# Fitting an antibody to a bacterial AMP-binding enzyme domain

The target is a bacterial AMP-binding enzyme C-terminal domain-containing protein, possibly just one domain of it.

Target sequence: MQLQVVEHQEPEISRTRDYLQTIHGVLNADVWTSGDKILARVEVNDWSILSDTDLRMACKKKLGAKLTPSLIMIERIIGERQRSAA

Its site spans a helical stretch, where M57 sits among charged residues such as D54, R56, K60 and K61, and strands bearing the hydrophobic W32, L39, L71 and M73. The binder is an antibody Fv.

Starting design: VH: QVQLQQSAAELARPGASVKMSCKASGYTFAKKPIHWVKQRPGQGLEWIGYIYPKSDDAEYNQNFKDKTTLTADKSSSTAYMQLNSLTSEDSAVYYCARGGQLGSLDYWGQGTLVTVSA VL: DIVLTQSPASLAVSLGQRATISCRASESVSYERNKFLNWFQQTPGQPPKLLIYGASNLQSGVPARFSGSGSGTDFSLNIHPMEEDDTAMYFCQQGFLDTYTFGGGTKLEIK

The two are predicted to dock like this:
């Protein structure tokens, strides 16, 4: 797979980022494109049992296959908890 | 210890359907995908698809979308694969395997042999 | 599809020597430090057994004489020292971007 530098986020994939940030246990989500693929990095609480498959299937159901990341990298955050919205 | 126990060999006629099972133990069945892989005699491995039991969603290799149906029963920790419209090309061993880290398939069942003959 | 090309197709190695099997991907299967390239051993009549995941991580219960390396499109499996039990087929597999393909296999035997 050839990955390209993403200059800015497309409005369509901001829906993916926003949705991922609504999921219980998600502290932050970054979403971008590389070529024709959508990639994501998701920070979760260290107690979270969320897997990349959980997040991909949730996106597929809510947003459809086109807006579902092909790769989700999960980072578990220890000691700091941030809610994405109030 | 993670185990995947597959159902017995199947002998079928062309045009029939078969449904095989993969019973998991030793881990939380809902939390990991179960993949299915085809191997014809003396040939390589071909990925069919996976079922994610937690969400009951499946993903398929496009070559198998019209051939196969993947399902799971969380109450019995069992994944199923149905093969439809059998031809001699479907004679193979079919493996189930659990999804692991970095796209790996970390534990495999013993395989189910399907033989399609007139 | 990401095509994995293994070489050689067949390899004979003397006991105690090094066996090296190559896998080339048609496009990168790496992203940052993560490598979605895995290696399996298969003896006749048995299911594949995972040896190496993520290019270089030894699966639990696999002897330390197995090792893997590589990134991007070029990967290698090394077996040193070669032992009688290592006679088998070896496959690389990629699981990148929720896609899954296998190499064609390499038959390894004792010279």
């Amino acid at each position: 797979m050839q990955l390209q530098v993403v200059e800015h986020q497309e409005p369509e994939i901001s829906r993916t980022r926003d949705y991922l940030q609504t999921i219980h246990g998600v502290l932050n989500a970054d979403v971008w494109t590389s070529g024709d693929k959508i990639l994501a990095r998701v920070e979760v609480n260290d107690w979270s049992i969320l897997s990349d498959t959980d997040l991909r299937m949730a996106c597929k159901k809510k947003l459809g296959a086109k807006l579902t990341p092909s790769l989700i990298m999960i980072e578990r955050i220890i000691g700091e908890r941030q809610r994405s919205a109030a | 210890q993670v185990q995947l126990q597959q159902s017995a060999a199947e002998l079928a006629r062309p045009g029939a359907s078969v449904k095989m099972s993969c019973k998991a133990s030793g881990y939380t069945f809902a939390k990991k995908p179960i993949h299915w892989v085809k191997q014809r005699p003396g040939q390589g491995l071909e990925w069919i698809g996976y079922i994610y039991p937690k969400s009951d969603d499946a993903e398929y290799n496009q070559n198998f979308k019209d051939k196969t149906t993947l399902t799971a029963d969380k109450s019995s920790s069992t994944a199923y694969m149905q093969l439809n419209s059998l031809t001699s090309e479907d004679s193979a061993v079919y493996y189930c395997a659990r999804g692991g880290q970095l796209g790996s398939l970390d534990y495999w069942g013993q395989g189910t042999l399907v033989t399609v003959s007139a | 599809d990401i095509v994995l090309t293994q070489s050689p197709a067949s390899l004979a190695v003397s006991l105690g020597q090094r066996a090296t099997i190559s896998c080339r991907a048609s496009e990168s299967v790496s992203y940052e430090r993560n490598k979605f390239l895995n290696w399996f051993q298969q003896t006749p009549g048995q299911p594949p057994k995972l040896l190496i995941y993520g290019a270089s991580n030894l699966q639990s219960g696999v002897p330390a004489r197995f090792s893997g390396s590589g990134s991007g499109t070029d990967f290698s499996l090394n077996i040193h020292p070669m032992e009688e039990d290592d006679t088998a087929m070896y496959f690389c597999q990629q699981g990148f971007l929720d896609t899954y393909t296998f190499g064609g296999g390499t038959k390894l035997e004792i010279k």

Antibody residues are always marked heavy or light, and unmarked residues belong to the target. Numbering is sequential along each chain. All structures and outcomes here are computed predictions, not measurements.

## 1. Light F36L and L97I

Problem: What happens with light F36L in CDR-L1 and light L97I in CDR-L3?

Solution: The mutant ranks lower than the starting design, which remains the current lead. Light L36 still touches L71, but light I97 leaves K37 and S70 for R56. The pose shifts, and despite new contacts elsewhere, light Y31 loses its packing against W32 and L71. Neither change can be blamed alone.

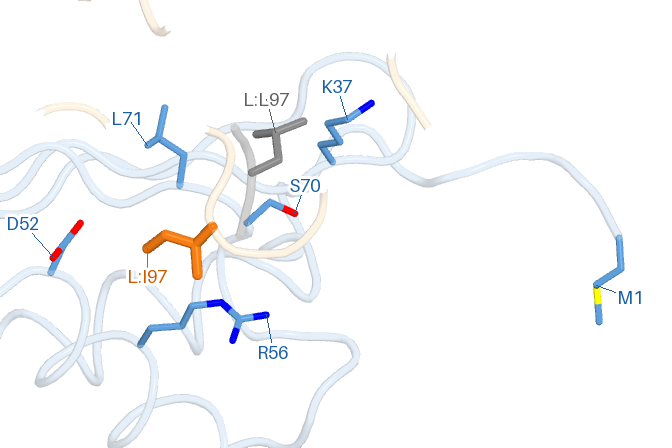
Light L97I near K37, R56 and S70, with the old side chain gray, the new one orange and target residues blue. Only one of the repeated predictions is pictured each time, with dashes for its possible hydrogen bonds; a bond that most other predictions lack is treated as absent in the text.

## 2. Heavy S55D

Problem: How does heavy S55D in CDR-H2 fare?

Solution: It ranks far lower. The serine rests against M57 and makes a backbone hydrogen bond with K61, whereas the mutant has no reliable predicted placement. Even with a lysine nearby, aspartate may be too large or too costly to strip of water.

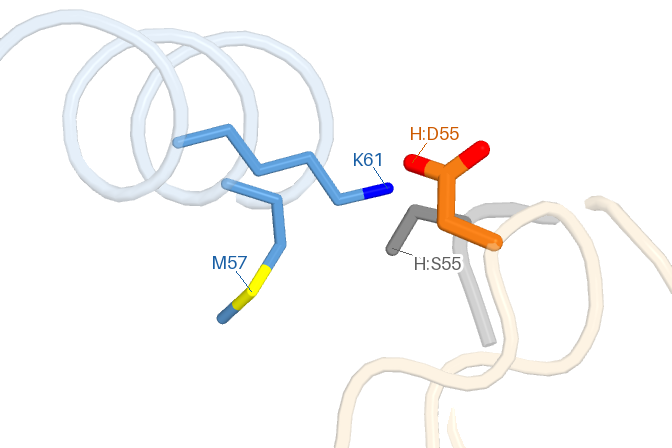
Heavy S55D beside M57 and K61, laid onto the earlier design's pose.

## 3. Heavy K31G

Problem: What does heavy K31G do in CDR-H1?

Solution: This mutant ranks higher and becomes the current lead. The lysine only grazes I49 and the glycine makes no lasting contact, so contacts do not explain the gain.

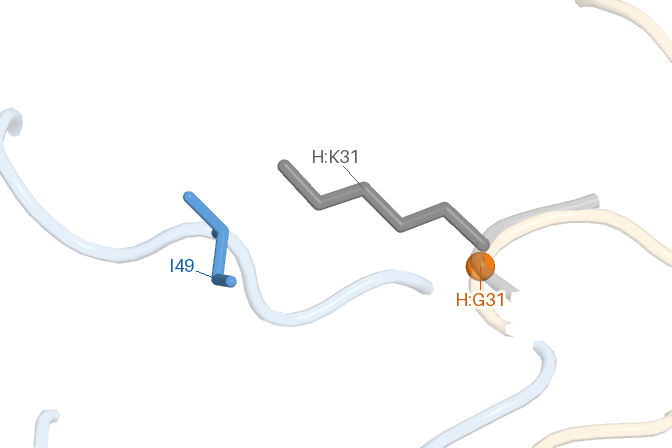
Heavy K31G near I49.

## 4. Heavy P33T and light N34F

Problem: What if heavy P33T in CDR-H1 accompanies light N34F in CDR-L1?

Solution: The rank is about unchanged, and neither change is kept. Heavy T33 brushes T53 as the proline does, while light F34 turns a glancing contact with M73 into real packing. Light D98 loses a backbone-to-backbone hydrogen bond with S70, possibly offsetting that packing.

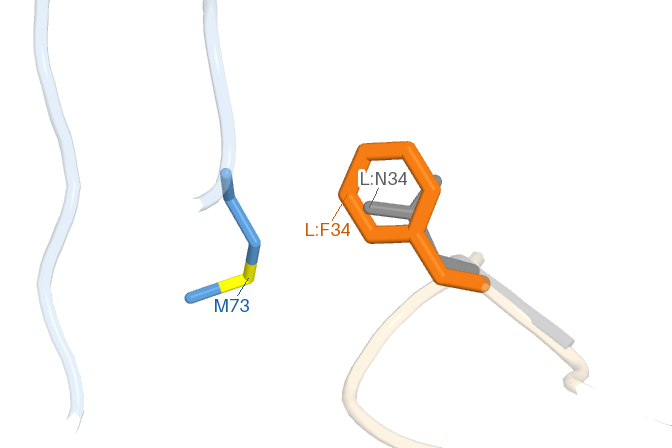
Light N34F beside M73.

## 5. Light Y31F and F96L

Problem: How do light Y31F in CDR-L1 and light F96L in CDR-L3 affect the design?

Solution: Together they rank far lower. In the current lead, light Y31 hydrogen-bonds to W32 and nestles among W32, L39, L71 and M73, while light F96 touches L71. The mutant cannot be placed with confidence. The missing hydroxyl, the missing ring or both may be responsible.

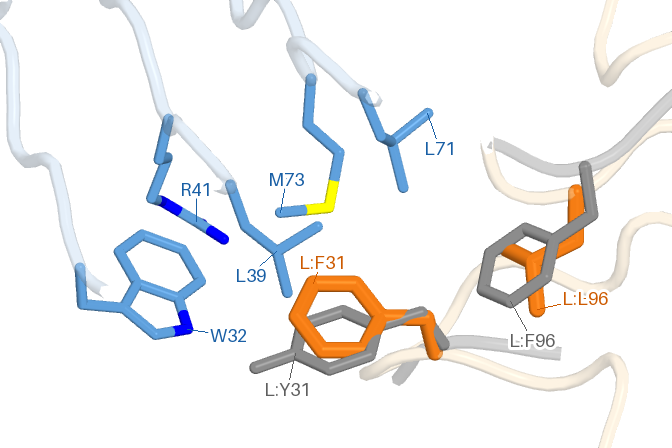
Light Y31F and F96L with W32, L39, L71 and M73.

## 6. Heavy K32I

Problem: What comes of heavy K32I in CDR-H1?

Solution: It ranks about level, so the current lead stays. Neither side chain holds a steady contact with the target, though light D98 again loses its backbone bond to S70.

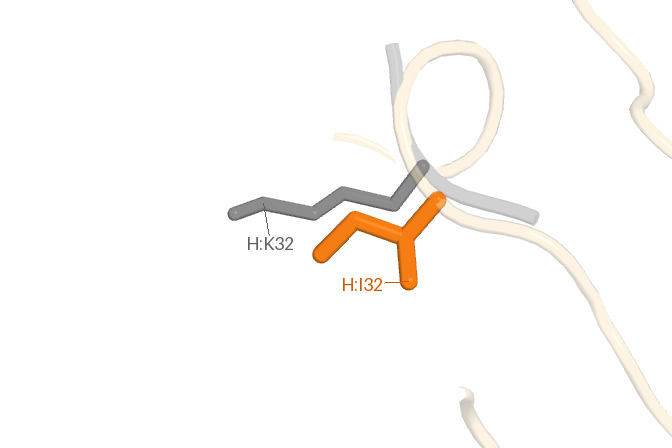
Heavy K32I, with no target residue close enough to draw.

## 7. Heavy Y52R and light F96Y

Problem: Where does heavy Y52R in CDR-H2, paired with light F96Y in CDR-L3, rank?

Solution: The pair ranks far lower. Heavy Y52 lies against T53, D54 and M57 and hydrogen-bonds to D54, and light F96 meets L71. No dependable pose emerges for the mutant. Arginine could pair with D54 but may replace the ring's packing poorly, and the added light-chain hydroxyl may also contribute.

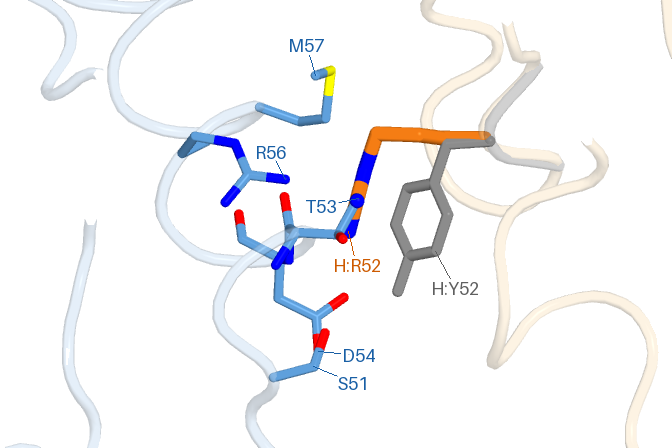
Heavy Y52R near T53, D54 and M57, laid onto the earlier design's pose.

## 8. Light N34F

Problem: What does light N34F do by itself?

Solution: Alone, it ranks lower than the current lead. The ring packs against M73, which the asparagine hardly reaches, so the contacts leave the drop unexplained.

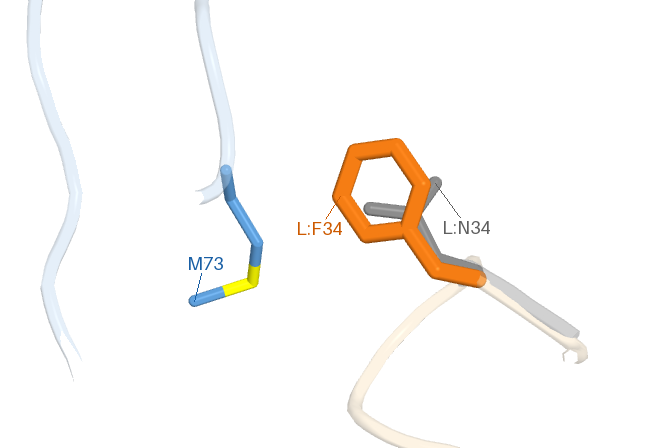
Light N34F next to M73.

## 9. Heavy P33T and D57F

Problem: How does heavy P33T combine with heavy D57F in CDR-H2?

Solution: The result ranks far lower. Heavy P33 only skims T53, but heavy D57 touches M57 and forms a salt bridge with K61. The mutant's placement is uncertain. Since heavy P33T is tolerated in mutant 4, losing the acid beside the target's lysines is the likelier cause.

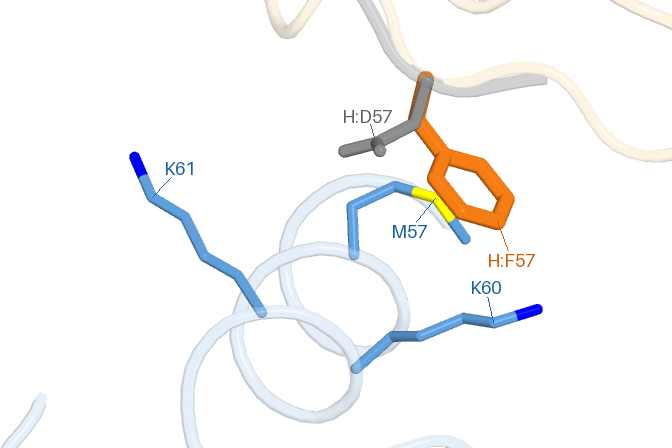
Heavy D57F with M57, K60 and K61.

## 10. Heavy Y50I and light F96H

Problem: What follows from heavy Y50I in CDR-H2 and light F96H in CDR-L3?

Solution: This mutant ranks far lower. The original rings cover M57 and L71 respectively, and without them no convincing pose is found. A smaller isoleucine and a more polar histidine could each weaken hydrophobic packing.

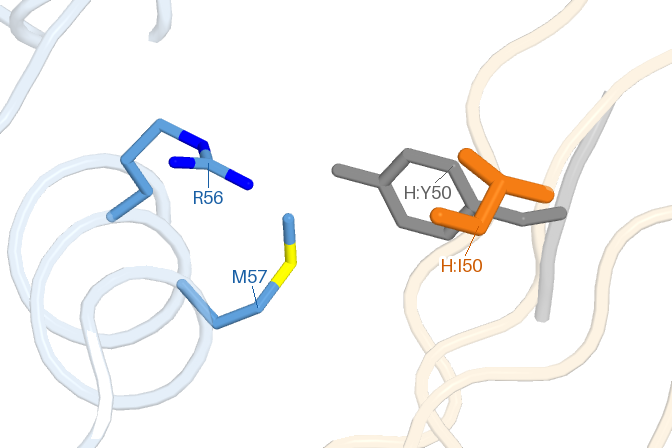
Heavy Y50I near R56 and M57, laid onto the earlier design's pose.

## 11. Heavy Y50E

Problem: What is the effect of the single change heavy Y50E?

Solution: It ranks far lower. The tyrosine leans on M57, while the glutamate mutant has no trustworthy pose. A carboxylate probably suits the methionine's nonpolar surface poorly, even with R56 close by.

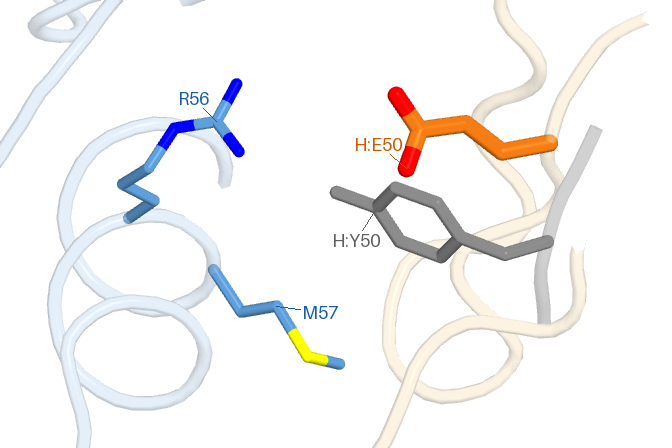
Heavy Y50E with R56 and M57.

## 12. Heavy S55V and light T99P

Problem: How do heavy S55V in CDR-H2 and light T99P in CDR-L3 fare?

Solution: They rank lower. Heavy V55 keeps the M57 contact but loses the backbone bond with K61, and light position 99 has no steady contact either way. The heavy chain gains contacts with T53 and K60, while light Y31 loses L71 and light D98 its bond to S70. Either change could be the cause.

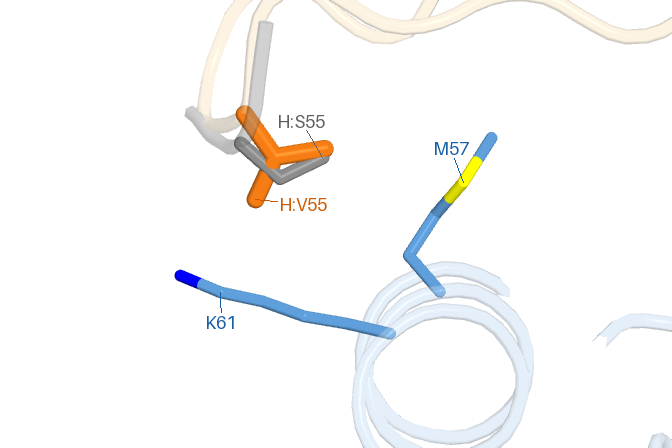
Heavy S55V beside M57 and K61.

## 13. Heavy K32I and P33T

Problem: What happens when heavy K32I and P33T sit side by side in CDR-H1?

Solution: The combination ranks higher and becomes the current lead. In a shifted pose, heavy I32 packs against I49 and D54, where the lysine had no steady partner. Heavy T33 replaces proline's faint touch with packing on T53 and hydrogen bonds to T53 and D54. Heavy Y27 reaches I49, and heavy Y52 trades T53 and D54 for A58.

Heavy K32I alone makes no difference to the rank, so the changes may cooperate. Removing proline frees a backbone NH and may let the loop settle against the helix.

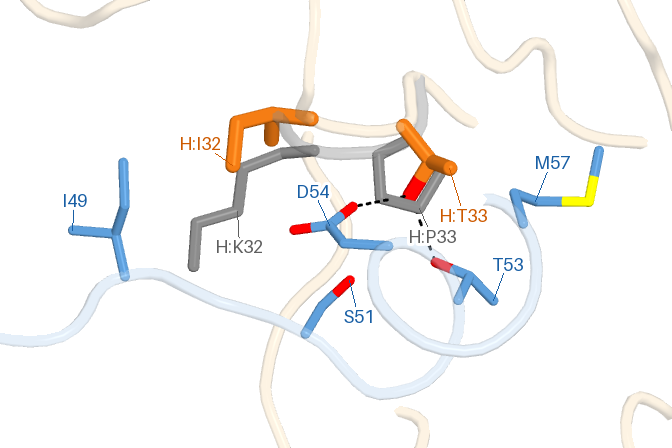
Heavy K32I and P33T near I49, T53 and D54, with the old binder laid onto the new pose.

## 14. Heavy T33N

Problem: How does the current lead respond to heavy T33N?

Solution: The mutant ranks far lower. Asparagine keeps a hydrogen bond to T53 but loses the packing there and the bonds to D54. The pose shifts, heavy Y27 and I32 leave I49, and heavy Y52 returns to its earlier partners. Threonine's branched shape seems to matter along with its polarity.

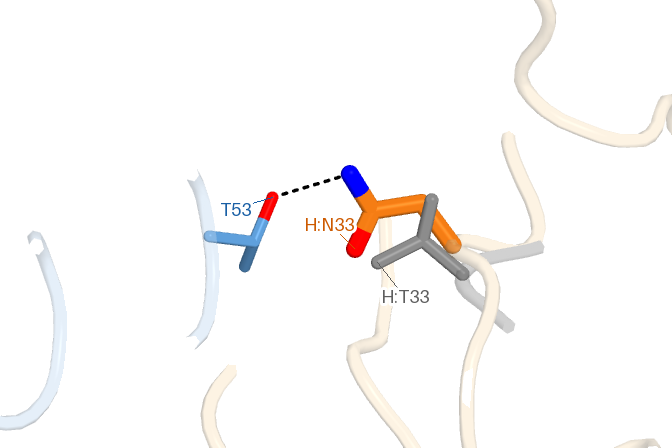
Heavy T33N beside T53, with the old binder laid onto the new pose.

## 15. Heavy Y50G and light Y53F

Problem: What about heavy Y50G in CDR-H2 with the framework change light Y53F?

Solution: This pair ranks far lower. Glycine gives up the ring's packing on T53 and M57, and light position 53 loses a marginal contact with R76. Some contacts form elsewhere, but the hydrogen bonds from heavy T33 to T53 and light Y31 to W32 disappear. Given mutant 11, losing heavy Y50 is the likelier cause.

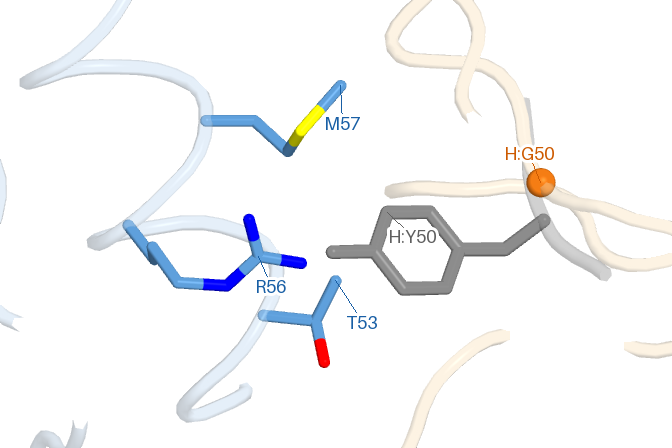
Heavy Y50G with T53, R56 and M57.

## 16. Light N34F

Problem: What does light N34F do now that heavy I32 and T33 are present?

Solution: It ranks higher and is kept. In this pose the asparagine hydrogen-bonds to R41 and E75 and touches M73. Phenylalanine gives up those bonds to lie against R41 and M73, while light R33 stops packing on R41. The same change ranks lower in mutant 8, so the shifted pose probably offers the ring a better seat.

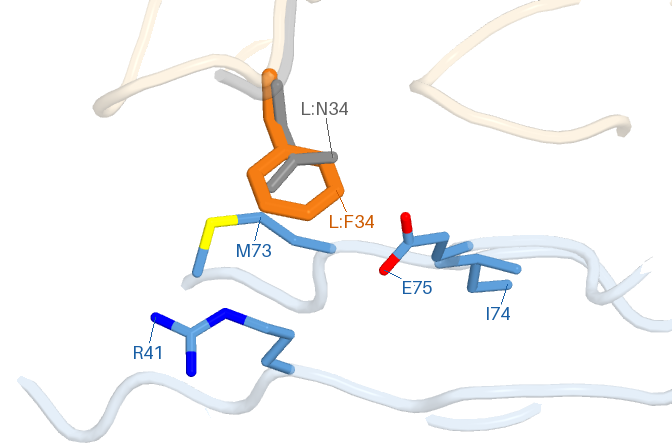
Light N34F among R41, M73, I74 and E75.

## What this target wants

The best design carries heavy K31G, K32I and P33T with light N34F. It ranks far higher than the start, and its interface is predicted with confidence.

Final design: VH: QVQLQQSAAELARPGASVKMSCKASGYTFAGITIHWVKQRPGQGLEWIGYIYPKSDDAEYNQNFKDKTTLTADKSSSTAYMQLNSLTSEDSAVYYCARGGQLGSLDYWGQGTLVTVSA VL: DIVLTQSPASLAVSLGQRATISCRASESVSYERFKFLNWFQQTPGQPPKLLIYGASNLQSGVPARFSGSGSGTDFSLNIHPMEEDDTAMYFCQQGFLDTYTFGGGTKLEIK

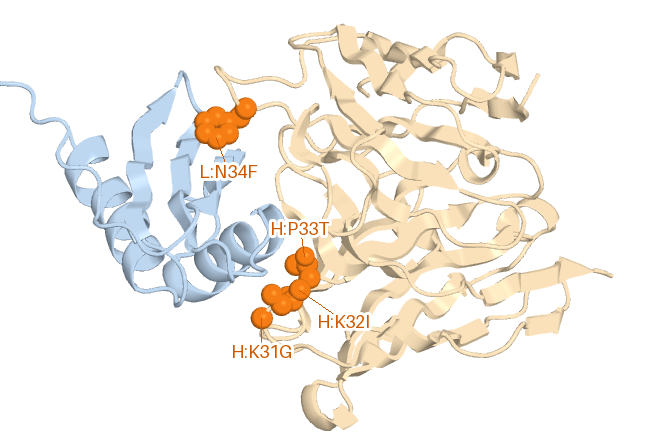
The final complex, with the target pale blue, the binder pale orange and side chains that differ from the start as orange spheres.

Around the helix, the predictions favor hydrophobic heavy I32 against I49, together with heavy T33 bonding to T53 and D54 and glycine at heavy 31. They favor aromatic heavy Y50 and Y52 around M57, and a small, neutral serine at heavy 55. The acids heavy D57, heavy E59 and light D98 complement R56 and K60, while heavy L102 and G103 make backbone hydrogen bonds with D52.

On the strands, the predictions favor aromatic side chains. Light Y31 bonds to W32 and covers the hydrophobic patch, and light F36 and F96 join it at L71. Light F34 lies against R41 and M73, but helps only after the paired CDR-H1 changes. Nearby, light E32 and light R33 form salt bridges with R41 and E75 respectively.

The predictions argue against acids at heavy 50 or 55 and asparagine at heavy 33. Replacing heavy Y52, heavy D57, light Y31 or light F96 also looks risky, though that evidence comes only from paired changes.